Side-chain swaps in a minibinder against PtsN

The target is the PTS IIA-like nitrogen regulatory protein PtsN from Oceanospirillales.

Target sequence: MTDLEHILTVERTLVGAPGNSKKKALELISEHLQQAEPGLQADQIFTSLNERERLGSTGFGNGVAIPHCRLEGCRQPVGMLVRLAEAIDFDAMDQKKVDLLFALVVPQEASNEHLQLLSRIAERFSDDDRLTRLRAADTPEALFNAFVRD

Starting binder: SEEEEEEREREKLIQAIIVGIFIAIDMLAMYKEGEDIDLEEVEKLIKKIVDLYKRAAKFGGEAKKILKRAAKRLNKLRKEVKKELKKEKKKK

Modelled complex:
Amino acid sequence: MTDLEHILTVERTLVGAPGNSKKKALELISEHLQQAEPGLQADQIFTSLNERERLGSTGFGNGVAIPHCRLEGCRQPVGMLVRLAEAIDFDAMDQKKVDLLFALVVPQEASNEHLQLLSRIAERFSDDDRLTRLRAADTPEALFNAFVRD
Amino acid sequence: SEEEEEEREREKLIQAIIVGIFIAIDMLAMYKEGEDIDLEEVEKLIKKIVDLYKRAAKFGGEAKKILKRAAKRLNKLRKEVKKELKKEKKKK
């Protein structure tokens, strides 16, 4: 068990999500996060995620992206894990299409926590066995468990 | 096997390079927004990433395309951080 289970829930975990482009995937994420965190607005989340993407793609590699942003009005770090129905172009560093996304939204004032969370999330995706389990998951519960459990 | 272990080491180096670049981009953006970011720490991070890149560049194979894109991004970051550091020193 990792301490990442404090920023992710089964309700913020999707399997087979629609979205055939970076824009649509980020829109889906933004809308779902608004539902889970009523104090946040989907258009604010989407705008902030895109602003970060413009500094350089958050496509990590091996089919994984970690879109992230700091957001005013966000009170605590919030994660969302998505496996897309179809891999999409994300301009990843390895030029591979992305089917796994972990979106991270943090408070505007949580500078150091933001950086530490990114490193830990990337570490979870660096394990080939975990990637296999993430891609084999049939339910949101299985996908969540593959990410947070060892 | 030794070949499987070498490929795994190469993949770990590439992943560390990419994560480091993400973090450096975020730290520089935070600095430009007025956050209390130590640019010398960003420079140290970039130097560590360059060292990882040099180690990874000794391995051939499909990693060449990834490393070429990483080097381009890394060089852009190095230039920008040096520029910002010069501005800080002139203000003192």

All structures and effects on binding here are computed predictions, and none has been measured.

What does Ile66Leu do in the binder's third helix? The mutant ranks level with the starting design, which remains the incumbent. Isoleucine rests against target Asp94, and the similarly sized leucine also reaches Met93, without apparent benefit.

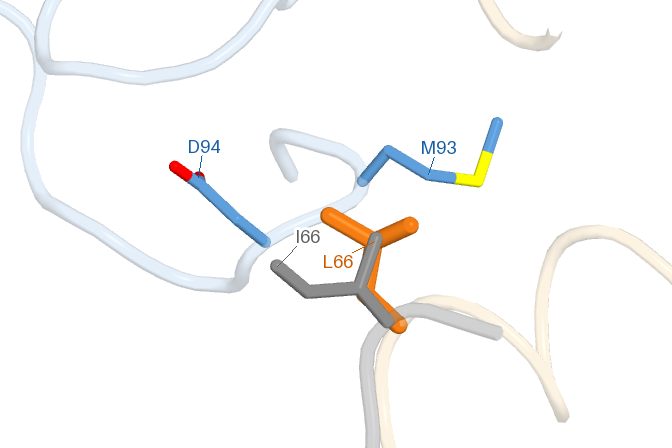
Ile66Leu beside Met93 and Asp94, with the old side chain gray, the new one orange and target residues blue. The close-ups each come from a single predicted structure, whose polar contacts are dashed; the discussion ignores those that don't recur across predictions.

How does Glu35Ile+Arg69Leu fare, in a binder loop and the third helix? Predicted affinity is about unchanged, and neither swap is kept. Position 35 gives up its salt bridge to target Arg70. Leu69 still lies against target Met93 and Gln95 but loses arginine's salt bridge to Asp91 and hydrogen bond to the Met93 backbone. These polar links seem dispensable, at least in this combination.

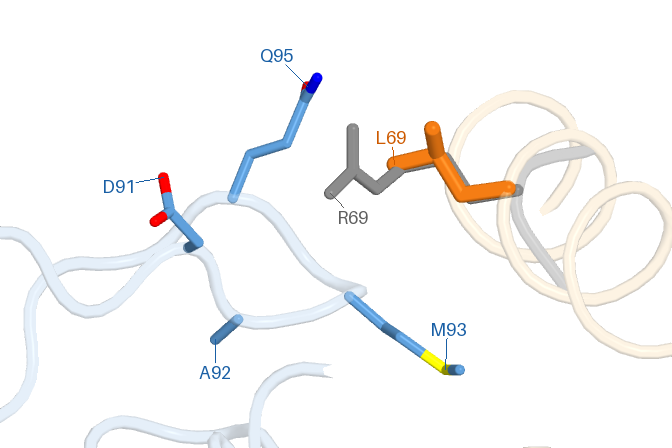
Arg69Leu with target Asp91, Ala92, Met93 and Gln95.

What about Ile21Tyr, in the first helix? It ranks alongside the incumbent and is set aside. The larger ring turns a glancing touch on target Met93 into real packing, and binder Arg73 gains a salt bridge to target Asp91, yet the added contacts bring no clear advantage.

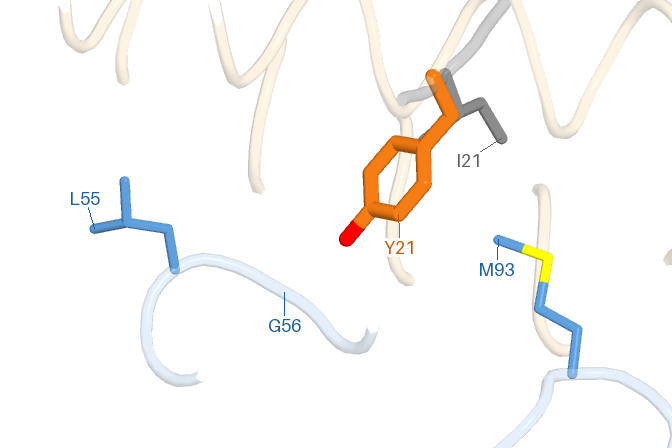
Ile21Tyr near target Leu55, Gly56 and Met93.

What follows from Glu33Ile, late in the first helix? This swap is predicted to impair binding and is dropped. Glutamate pairs with target Arg70, whereas isoleucine settles against Leu55. The binder shifts, making new contacts but losing others with target Phe60, Leu55 and Asp94. The salt bridge may help hold it in register.

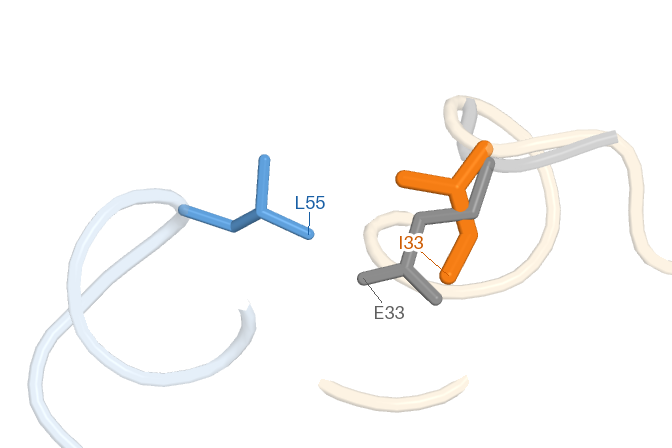
Glu33Ile near target Leu55, with the old binder laid onto the new pose.

How does Glu11Asn+Val19Phe compare, both in the first helix? The mutant ranks higher and becomes the incumbent. Asn11 makes no lasting target contact but removes a negative charge near target Asp128. Phe19 keeps valine's contacts with target Phe60 and Ala122 and extends to Leu118 and Ser119. Fuller coverage of this largely nonpolar patch or reduced repulsion could be responsible; this mutant cannot separate them.

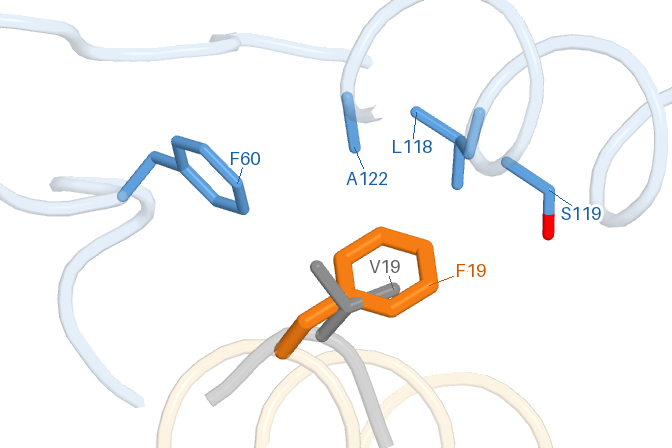
Val19Phe against target Phe60, Leu118, Ser119 and Ala122.

What is the effect of Arg73Lys, in the third helix? Predicted binding holds steady, so arginine stays. Both positively charged side chains donate a hydrogen bond to the backbone of target Leu55.

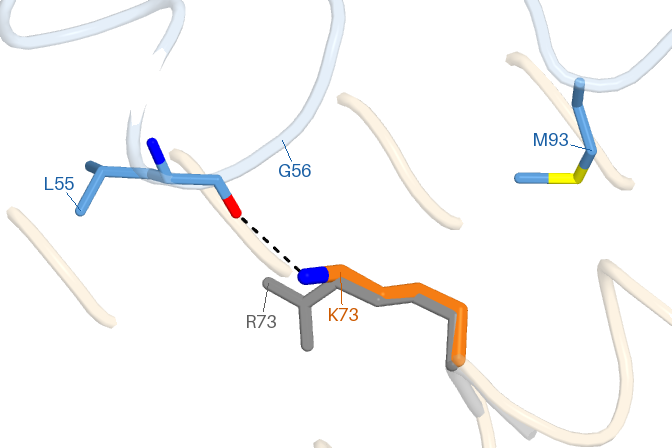
Arg73Lys with target Leu55, Gly56 and Met93.

What does Ile66Leu do on this new background? Again the ranking hardly moves, and the swap is left behind. Either isomer now lies against target Met93 and Asp94, suggesting that the branch point matters little.

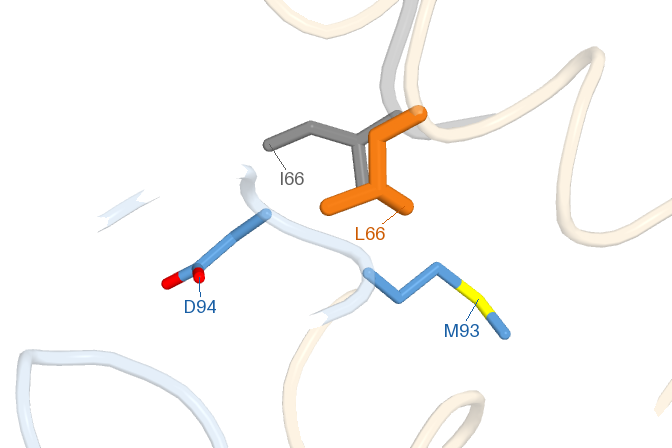
Ile66Leu next to target Met93 and Asp94.

What happens with Asp26Asn, in the first helix? Predicted affinity is far lower, and aspartate stays. Asp26 forms a salt bridge with target Arg52 and hydrogen bonds with His68 and His114. Neutral asparagine still hydrogen-bonds to Arg52 and His68, but loses the salt bridge and His114, while nearby packing rearranges. Since the side chains are so alike in shape, charge is probably what counts.

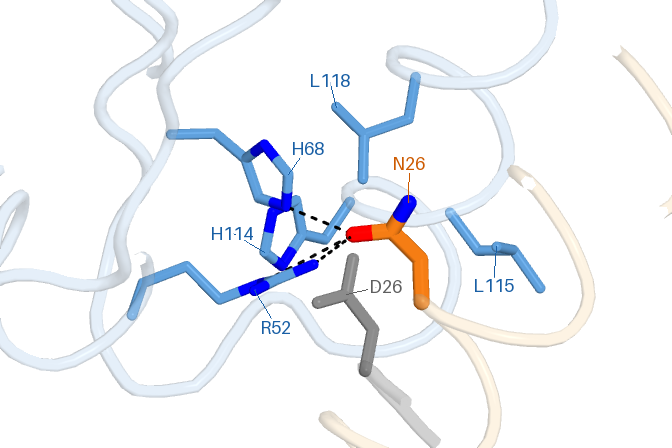
Asp26Asn among target Arg52, His68, His114, Leu115 and Leu118.

How does Ile18Arg fare, in the same helix? The mutant is expected to be a weaker binder and is discarded. Isoleucine lies against target Phe60 and Met93. Arginine keeps Met93 and forms a salt bridge with Asp94, but leaves Phe60. An exposed ion pair seems a poor trade for that hydrophobic contact.

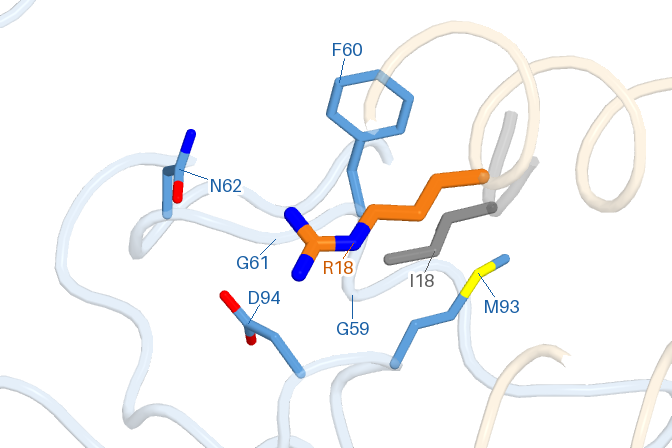
Ile18Arg with the target's Gly59 to Asn62 loop, Met93 and Asp94.

What about Asp26Leu? It ranks far below the incumbent, which stands. Leucine leans on target Leu115 and Leu118 and gives up the polar links to Arg52, His68 and His114. Together with the asparagine result, this suggests that the site needs a carboxylate.

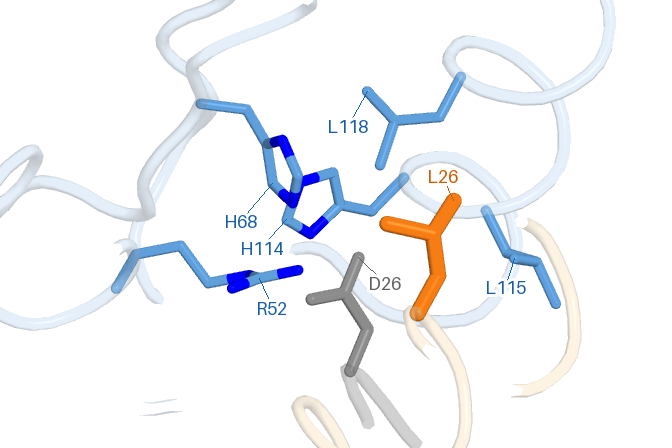
Asp26Leu amid target Arg52, His68, His114, Leu115 and Leu118.

What does Phe22Ile do, midway along the first helix? It is predicted to improve binding and gives the new incumbent. Phenylalanine contacts the target's Thr58 and Ile66. Isoleucine keeps only Thr58 of these, but a backbone hydrogen bond to target Arg52 appears. The smaller side chain may let the helix sit closer.

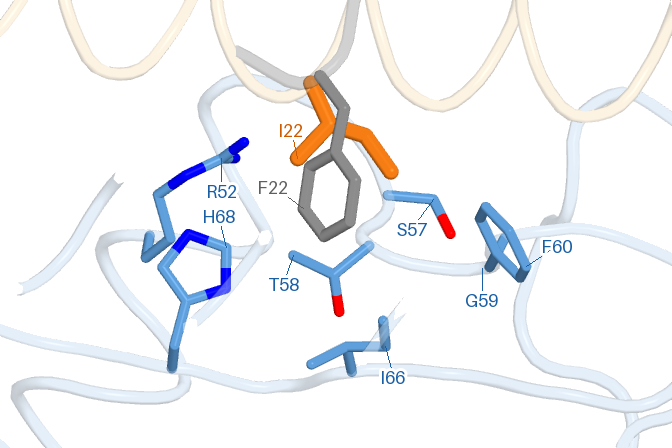
Phe22Ile with target Arg52, Ser57 to Phe60, Ile66 and His68.

How does Arg69Tyr+Ala70Trp compare, in the third helix? It ranks lower, and both swaps are dropped. Arg69 lies against target Met93 and Gln95 and hydrogen-bonds to the Met93 backbone, whereas tyrosine finds no stable contact. Trp70 takes over the packing and hydrogen bond at Met93, which alanine only grazed. Adjacent bulky rings may fit poorly, but neither can be blamed individually.

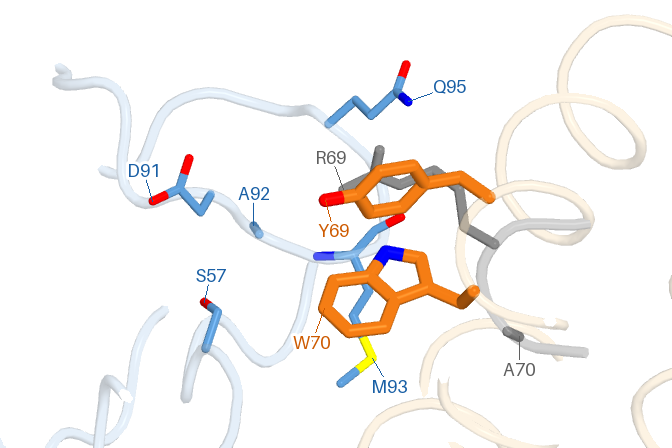
Arg69Tyr+Ala70Trp near target Ser57, Asp91, Ala92, Met93 and Gln95.

What comes of Ile25Thr, in the first helix? Predicted affinity is much the same, so isoleucine remains. Threonine is smaller and more polar but similarly branched, and preserves the contacts with target Arg52 and Leu55.

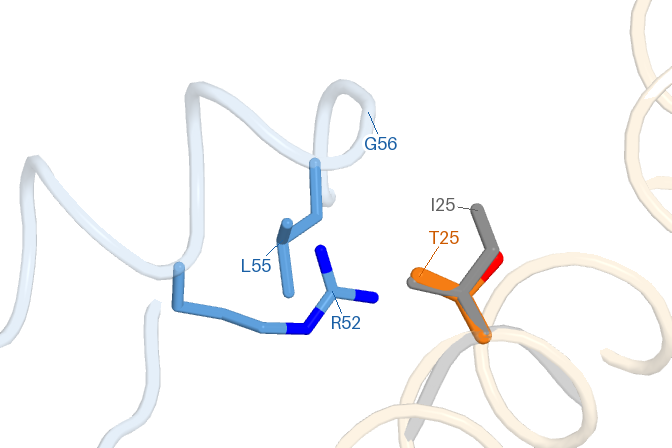
Ile25Thr beside target Arg52, Leu55 and Gly56.

What is the effect of Asn11Glu+Arg73Lys? The mutant ties with the incumbent and is not adopted. Position 11 goes from brushing target Lys96 to brushing Asn62, and lysine keeps the hydrogen bond to the Leu55 backbone. Since Arg73Lys alone was neutral, restoring glutamate appears harmless, which points to Phe19 as the likelier source of the earlier gain.

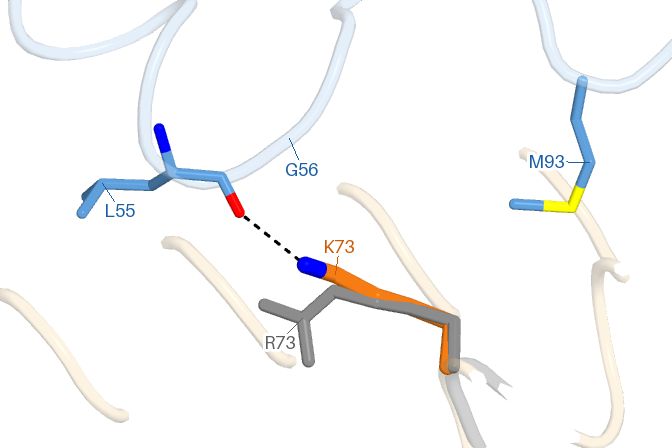
Arg73Lys near target Leu55, Gly56 and Met93.

How does Gln15Tyr+Arg73Val fare, in the first and third helices? The ranking is essentially unchanged, and the incumbent stays. Tyr15 extends glutamine's contact with target Phe60 to Gly61 and Asn62. Val73 exchanges the hydrogen bond to Leu55 for packing on Met93. The swaps could each be neutral or could cancel.

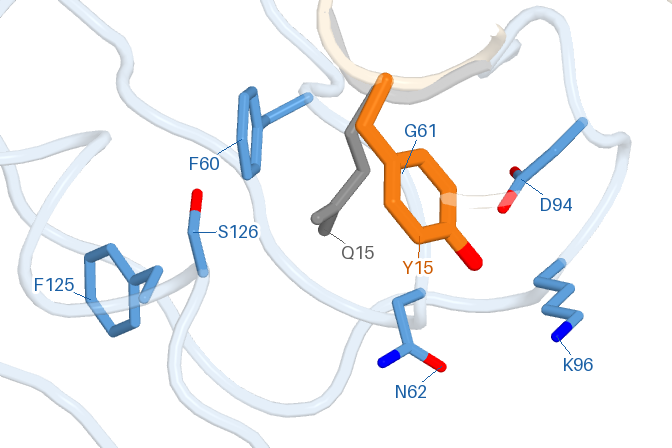
Gln15Tyr with target Phe60, Gly61, Asn62, Asp94, Lys96, Phe125 and Ser126.

The best design overall carries Glu11Asn+Val19Phe+Phe22Ile. It ranks far above the start, with a confidently predicted interface.

Final binder: SEEEEEERERNKLIQAIIFGIIIAIDMLAMYKEGEDIDLEEVEKLIKKIVDLYKRAAKFGGEAKKILKRAAKRLNKLRKEVKKELKKEKKKK

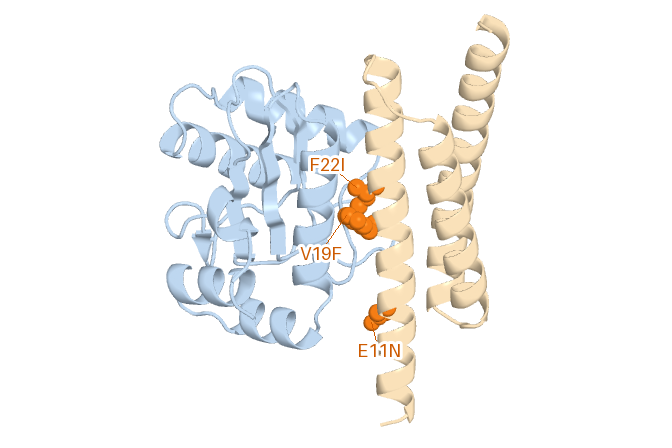
The final complex, with the target pale blue, the binder pale orange and side chains changed from the start as orange spheres.

What does this target want from a binder? The predictions favor an interface carried mainly by the first helix. Above all, they favor aspartate at binder position 26, facing target Arg52 and His68, with Glu33 paired to target Arg70. On the nonpolar side, they favor isoleucine at 18 against target Phe60 and Met93, probably phenylalanine at 19 across Phe60, Leu118 and Ala122, and a compact isoleucine at 22 beside Thr58.

Binder positions 11, 21, 25, 66 and 73 look tolerant of the alternatives tried, and extra contacts alone do not ensure higher predicted affinity. The predictions argue against removing the negative charge at 26 or 33, placing arginine at 18, returning to phenylalanine at 22, or putting large aromatics at 69 and 70 together.